Nanobody changes against a DUF995 domain-containing protein

Target, a DUF995 domain-containing protein from Paracoccaceae: MRISFLAFLLTAATLAAAEETPVSTETFRAYAEGWTLYFEEDGEPFGAEAFRRDGTVTWKPEGGPCIDGVWGGDETGRICFLYPEAMACWRITRDGDGKIARMEDGSLEIRIVGRDRRPLVCGDEPAI

Starting nanobody, numbered sequentially rather than by an antibody scheme: EVQLVESGGGLVQAGGSLRLSCVASGIIIENDNMAWYRQPPGNERDWVATIYETLTLYADSVKGRFTVSRDNAKNTLYLQMNSLEPEDTATYYCWDDDNEIWGQGTLVTVSS

Computed backbone of the complex, before any changes:
């Protein structure tokens, strides 16, 4: 009776980690238009962005005032946001059931953690 | 040296039009986040319009009347101002956010 110990090394199946896949501009547009998207950085609330079908957006950073802007994307999946005194360009990937936005200059990574159809509430910010 | 130089300001009657130019030298503005600001006499500087690539954004007070654009071959930023009102009277400044430089300004006066 000959039993090889090498046969016991094959019983551990390693599950491959979920692979991130790129999200195209068109896929992101279909996901975001008409929605308010909610974002976290490292599990902490980062802000929310309301998307309108005319390409306008409203950004409300966590704890801050609303800021109006516009967005667009190109054929490569580069998604850019323009505000009065700021701009940011991002790439979106799908990570399992979630989505990750990475700023193109590598400085920031945030997660899309939910969406709803409610408009952002602006103009109730406390004075101080 | 690096400069932004505005031109095209002047005196115009209400309802008129002007086109402002901002010519850049010493830098290439093609991919820069560029803006127009204005400072009314005796007041703070106010944001007017911003352009990045093909995206444009306007202050509510000028939306539908003003158009920002860029000619990359001429390294020049433009502001087309239509339906001018006396409240548009200000010194207009070009701003390059990427290089953090201001132009010298050009005065626009809109009369009665």
């Amino acid at each position: 009776m000959r039993i090889s110990f090498l046969a016991f090394l094959l019983t551990a199946a390693t599950l491959a980690a979920a692979e991130e896949t790129p999200v195209s501009t068109e896929t992101f547009r279909a996901y975001a238009e008409g929605w308010t998207l909610y974002f976290e950085e490292d599990g902490e609330p980062f802000g929310a962005e309301a998307f309108r079908r005319d390409g306008t957006v409203t950004w409300k950073p966590e704890g801050g005032p609303c800021i109006d802007g516009v967005w667009g994307g190109d054929e490569t999946g580069r998604i850019c946001f323009l505000y009065p005194e700021a701009m940011a360009c991002w790439r979106i990937t799908r990570d399992g059931d979630g989505k990750i936005a990475r700023m193109e200059d590598g400085s920031l990574e945030i997660r899309i953690v939910g969406r709803d159809r409610r408009p952002l509430v602006c103009g109730d910010e406390p004075a101080i | 040296e690096v400069q932004l130089v505005e031109s095209g300001g002047g005196l115009v009657q209400a309802g008129g039009s002007l086109r402002l130019s901002c010519v850049a030298s010493g830098i290439i503005i093609e991919n820069d986040n560029m803006a127009w600001y204005r400072q009314p006499p005796g007041n703070e500087r106010d944001w007017v319009a911003t352009i990045y690539e093909t995206l444009t954004l306007y202050a509510d007070s000028v939306k539908g009347r003003f158009t920002v654009s860029r000619d990359n071959a001429k390294n020049t930023l433009y502001l087309q101002m239509n339906s001018l009102e006396p409240e548009d009277t200000a010194t207009y400044y070009c701003w390059d956010d990427d290089n953090e430089i201001w132009g010298q300004g050009t005065l626009v006066t809109v009369s009665s």

All structures and binding outcomes here were predicted, with no measured affinities behind them.

1. Y52S+E53D shortened two CDR2 residues. Y52 had hydrogen-bonded to target R78 and lain against C80, L82, M87 and C89, while E53 had formed a salt bridge with R78. Predicted affinity was far lower than for the starting design. No reliable pose emerged, perhaps because serine could not cover the ring's hydrophobic patch.

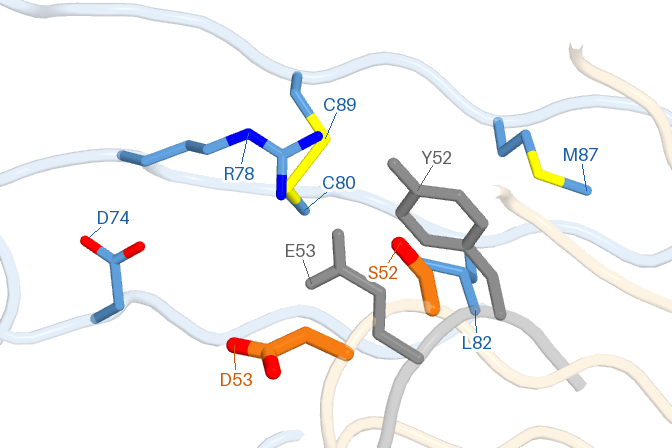
Y52S+E53D near target R78, C80, L82 and M87, with old side chains gray, new ones orange and target residues blue. Dashes in these pictures mark polar contacts in a single prediction; a bond that most other predictions lack is treated as absent in the text.

2. T50P+Y52R+L55N+L57R changed four CDR2 contacts. Besides Y52, it replaced T50, which bonded to the target's P84 backbone, and two leucines that together covered the target strands around V70 and L82. The mutant came out far behind in the prediction, without a dependable pose. Polar and charged groups probably suited this greasy surface poorly, and proline offered no hydrogen-bond donor.

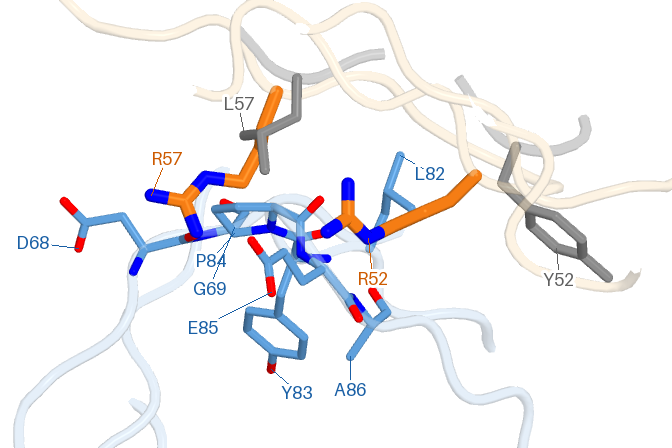
Y52R and L57R overlaid on the earlier pose, near target G69, L82, Y83 and P84.

3. Y52I alone swapped the ring spanning target R78, L82 and M87 for a branched aliphatic group. Predicted affinity fell sharply, and the binder could not be placed with confidence. Hydrophobicity alone apparently could not replace tyrosine's reach, flat face and hydroxyl.

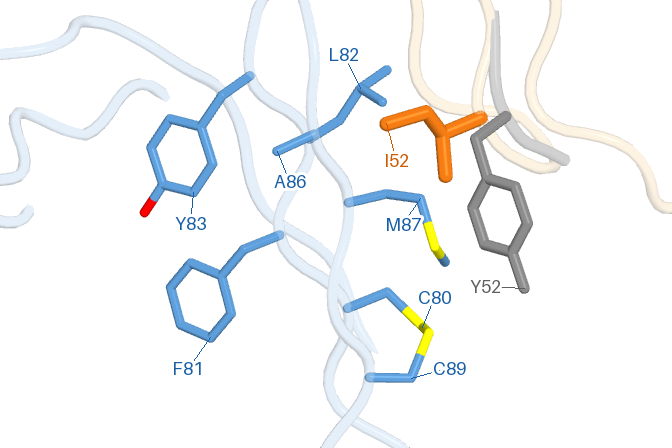
Y52I overlaid on the earlier pose, near target C80, L82, M87 and C89.

4. Y52L+L57F put leucine in the tyrosine's place and enlarged residue 57, which had touched target G69, L82, Y83 and P84. This pair finished far behind in the prediction, with no trustworthy pose. Losing Y52 may have been enough, so F57 could not be judged separately.

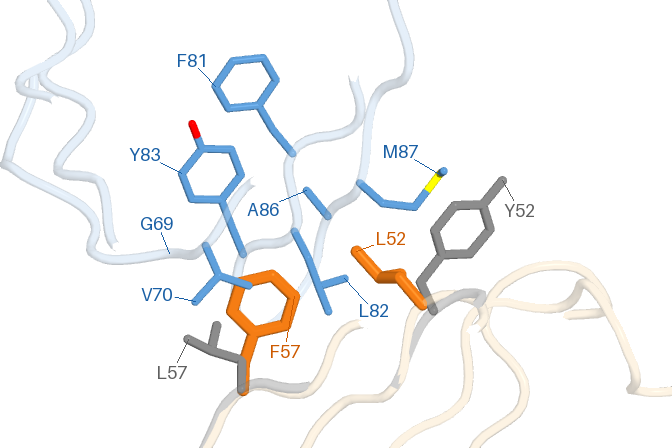
Y52L+L57F overlaid on the earlier pose, near target G69, L82, Y83 and M87.

5. Y52T kept a hydroxyl at the position that bonded to target R78, but on a short side chain. Predicted affinity was much lower, and the pose was unresolved. Threonine presumably could neither reach R78 nor cover L82 and M87.

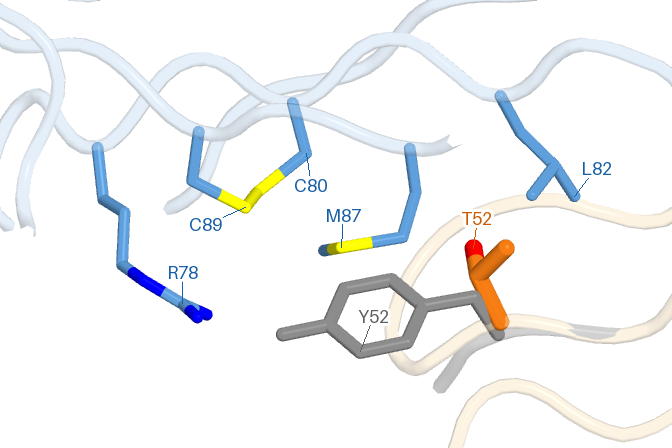
Y52T overlaid on the earlier pose, near target R78, L82 and M87.

6. E53W+L57V gave up the salt bridge to target R78 and trimmed the leucine lying over G69 and L82 to P84. The mutant came out ahead in the prediction and became the incumbent. W53 rested on target G72, G73, D74 and C80, and V57 on G69, V70 and L82. Glycines leave backbone exposed, which may have suited a flat ring, though either change could have supplied the gain.

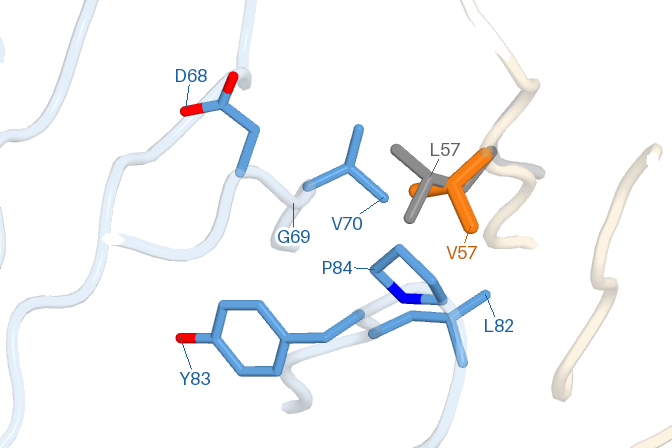
L57V near target G69, V70, L82, Y83 and P84.

7. T50K+Y52F+L55V+V57I altered all four CDR2 residues seated on target L82, removing the hydroxyl that bonded to R78. Predicted affinity was lower than the incumbent's. The pose shifted: K50 bonded to the target's Y83 and P84 backbone, F52 moved onto the G72 to D74 stretch, V55 kept only V70 and W71, and I57 met L82 to P84. Binder W53 lost its glycine contacts, possibly displaced by F52.

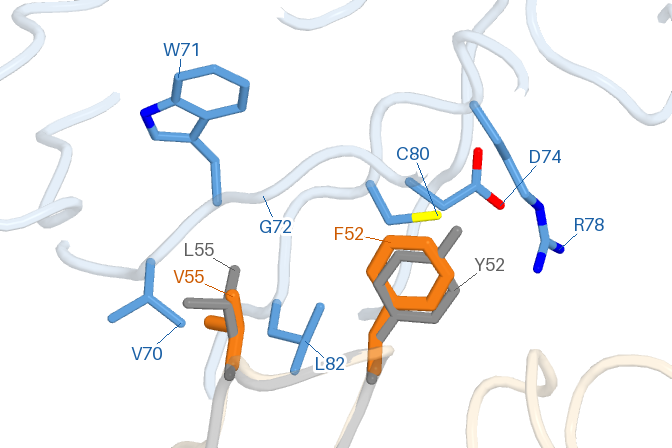
Y52F and L55V near target V70, W71, R78 and L82, with the earlier binder overlaid on the new pose.

8. W53N replaced the ring lying on target G72 to D74 and C80 with a small amide. The prediction put it far behind. N53 made no lasting contact, and binder V57 lost target G69 and V70. This single change suggested that the tryptophan had helped seat the whole loop.

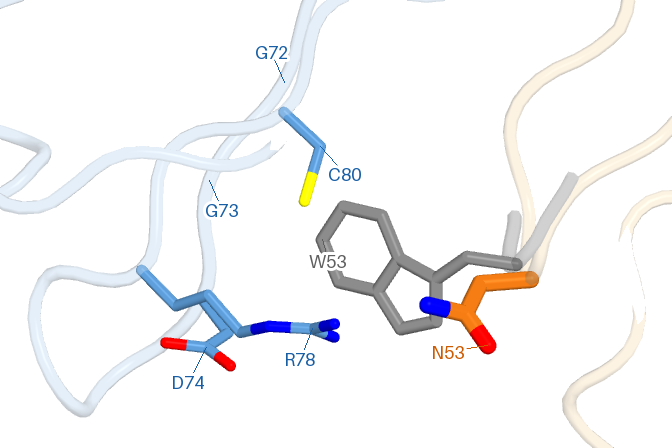
W53N near target G72, G73, D74 and C80.

9. Y52S+V57I removed the ring beside target R78 and M87 and enlarged the valine on G69, V70 and L82. Predicted affinity dropped steeply, with no credible pose. Having W53 evidently did not rescue this combination, and the missing tyrosine was the likelier cause.

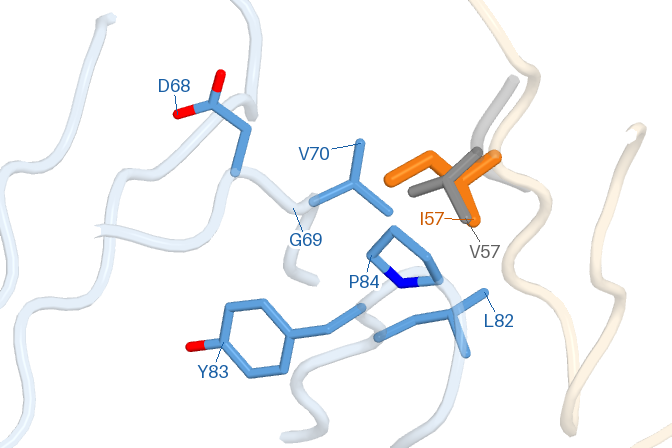
V57I near target G69, V70 and L82.

10. I51R changed a CDR2 residue that only grazed target L82. It came out far behind in the prediction, and no convincing pose formed. That faint contact did not explain the result. This position usually faces a nanobody's core, where a charge could disturb the loop's footing.

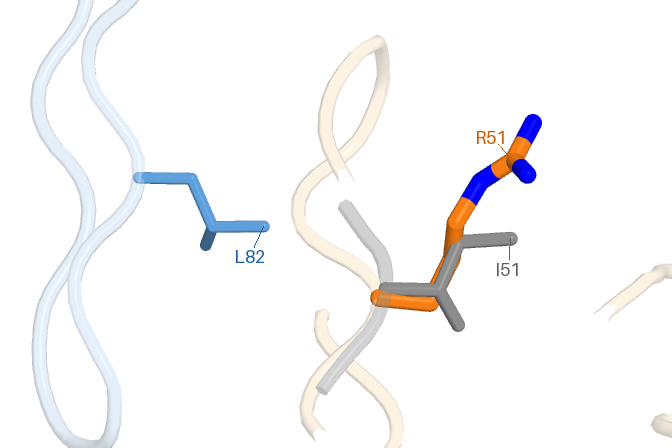
I51R overlaid on the earlier pose, beside target L82.

11. N33S+Y52T+L55I+T56M combined a CDR1 change at the contact with target M87 and three in CDR2. Y52 and L55 had both rested on target L82, which T56 merely brushed. Predicted affinity was far lower. The binder landed elsewhere, with S33 and T52 bonding to the target's R115 backbone, I55 on Y38 and V113, and M56 free. Losing Y52 probably helped release the original site.

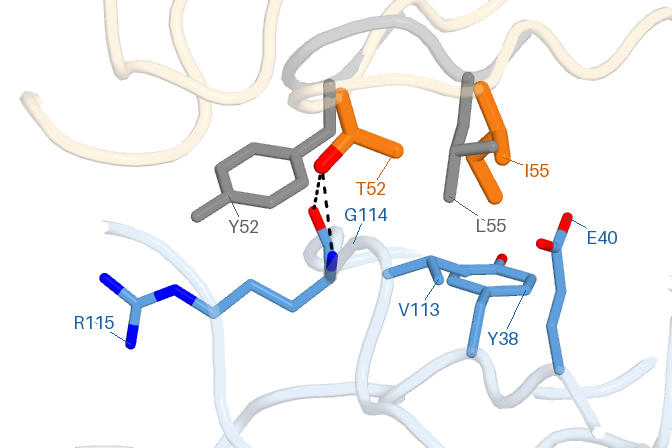
Y52T and L55I near target Y38, V113, G114 and R115, with the earlier binder overlaid on the new pose.

12. N33D+I51L+L55F+T56N put a charge beside target M87, enlarged the leucine covering V70, W71 and C80 to L82, and changed two marginal L82 contacts. The mutant trailed badly in the prediction and had no reliable pose, despite keeping Y52. Crowding by F55 or an acid against methionine were plausible causes, but neither was isolated.

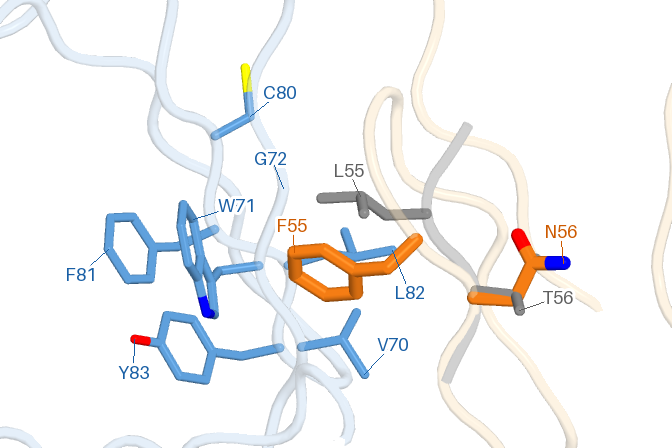
L55F and T56N overlaid on the earlier pose, near target V70, W71 and L82.

13. D97L changed a CDR3 aspartate that had no stable target contact. Predicted affinity was higher, and the incumbent now carried L97 along with W53 and V57. The leucine lay against E85 in a target loop. It probably gained contact with that side chain's carbon stem while removing repulsion between two acids.

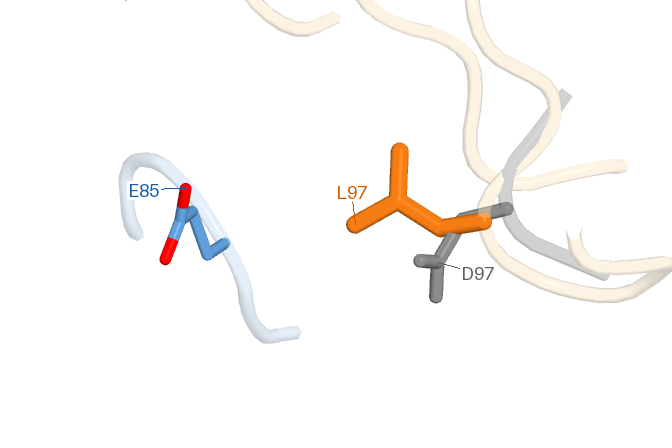
D97L beside target E85.

14. N33V+W53E+V57L+E100K restored the starting residues at 53 and 57, which had been touching the target strand from G69 onward. It also changed N33, on target M87, and the non-contacting E100. Predicted affinity was much lower. V33 kept M87, E53 regained the R78 salt bridge, L57 moved to G72 and K100 skimmed E85. The shifted pose lost the bonds from binder Y37 to target E85 and from T50 to the P84 backbone, which may have outweighed the salt bridge.

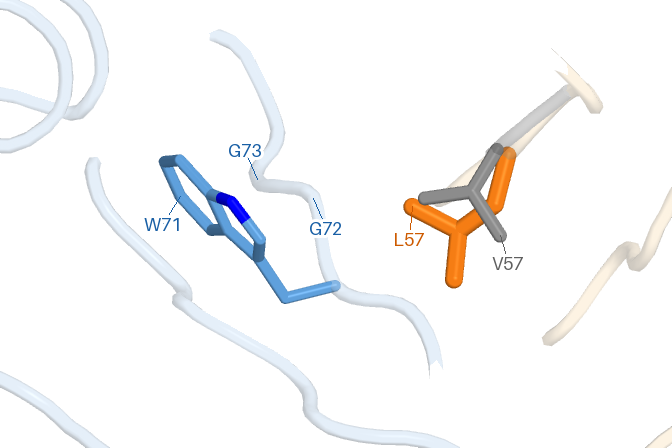
V57L near target W71, G72 and G73, with the earlier binder overlaid on the new pose.

15. N33I+I51V+W53Y+L97F changed the residues touching, respectively, target M87, L82 (faintly), G72 to D74 with C80, and E85. The mutant came out ahead in the prediction, and all four changes entered the incumbent. I33, V51 and F97 kept their predecessors' partners, Y53 only brushed R78, and binder V57 gained target Y83. Better hydrophobic fit at 33 or 97 might have helped, but the contacts did not clearly explain the gain.

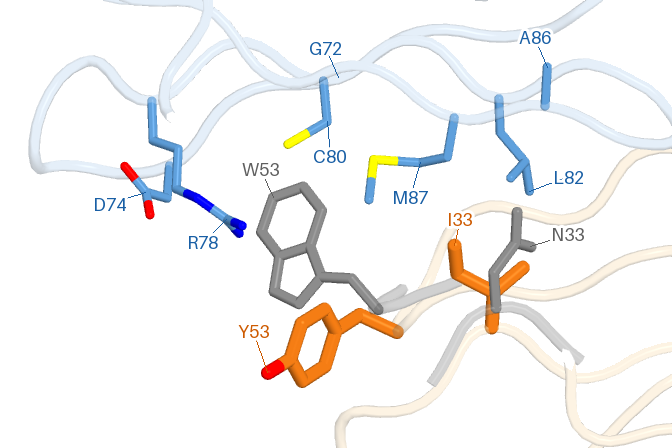
N33I and W53Y near target G72, R78, C80 and M87.

16. I33T+Y52W+Y53S+L55I changed the contact with target M87, both tyrosines near R78, and the leucine on V70, W71, C80 and L82. Predicted affinity fell a long way. T33 kept M87, but W52 lay toward G72 to D74 without the R78 bond, S53 had no partner, and I55 traded C80 for G72. Binder Y37, W47 and T50 lost their bonds to target P84 and E85, perhaps because the larger ring reseated CDR2.

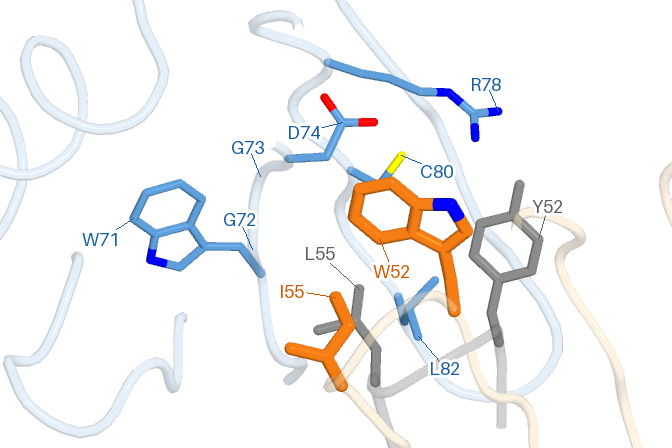
Y52W and L55I near target W71, G72, R78 and L82.

17. V51I+V57L returned two residues to their starting identities. V51 had grazed target L82, and V57 had covered L82, Y83 and P84. The pair ended far behind in the prediction. L57 kept those partners and I51 had none, but the pose shifted. New contacts from binder I33 and Y53 came with the loss of the same three hydrogen bonds, suggesting that even slight extra bulk could misalign this framework and loop.

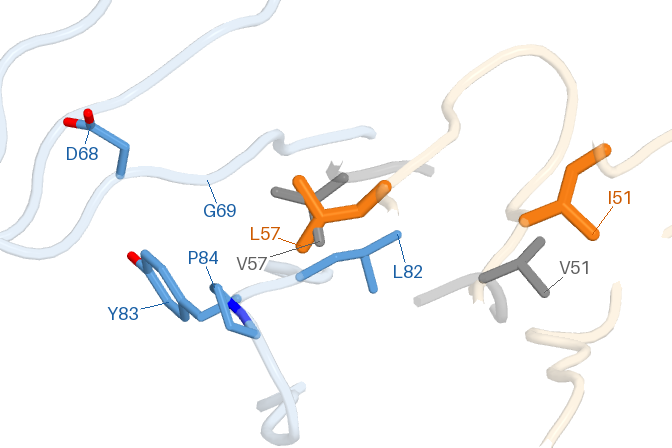
V51I+V57L near target G69, L82, Y83 and P84.

18. I33L+T50N+V57L+F97Q changed the residues on target M87, on L82 to P84, and on E85. Predicted affinity was lower. L33 kept M87, N50 bonded to the Y83 and P84 backbone, and L57 added G69. However, Q97 scarcely reached E85 and binder Y37 lost its bond there, so a looser hold on E85 may have been the cost.

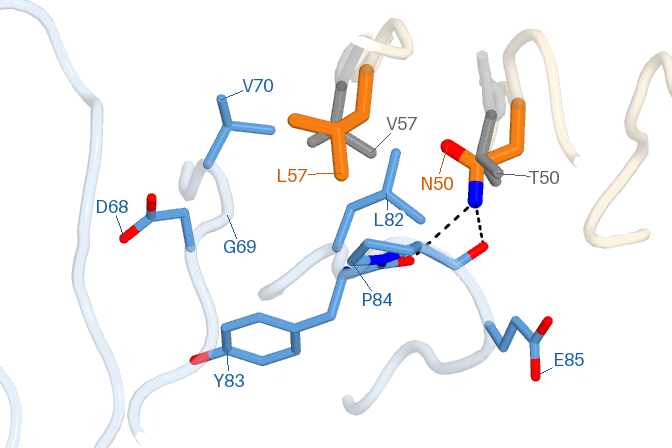
T50N and V57L near target L82, Y83, P84 and E85.

Mutant 15 was the best overall, far ahead of the start in the prediction and with a confidently modelled interface. It carried N33I+I51V+E53Y+L57V+D97F.

Final nanobody: EVQLVESGGGLVQAGGSLRLSCVASGIIIENDIMAWYRQPPGNERDWVATVYYTLTVYADSVKGRFTVSRDNAKNTLYLQMNSLEPEDTATYYCWDFDNEIWGQGTLVTVSS

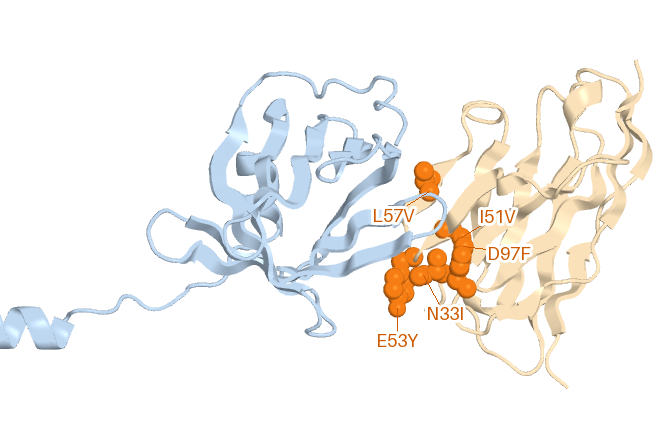
The final complex, with the target pale blue, the binder pale orange and side chains that differ from the start as orange spheres.

The predictions favored a binder that covered the hydrophobic strands around target L82 and hydrogen-bonded to the P84 and E85 loop. Binder Y52 was the clearest requirement, combining a ring on L82 and M87 with a bond to R78, and every mutant replacing it fell behind. L55 covered target V70, W71, C80 and L82, although its replacements were never tried alone. Binder T50 and framework W47 held the P84 backbone, while framework Y37 held E85.

Around that core, the predictions favored an aromatic at binder position 53 and a hydrophobic residue rather than an acid at 97. I33 and compact valines at 51 and 57 belonged to the best combination, without individual proof of benefit. They disfavored arginine at 51, asparagine at 53, and combinations that added bulk at 57 or traded the P84 and E85 bonds for contacts elsewhere.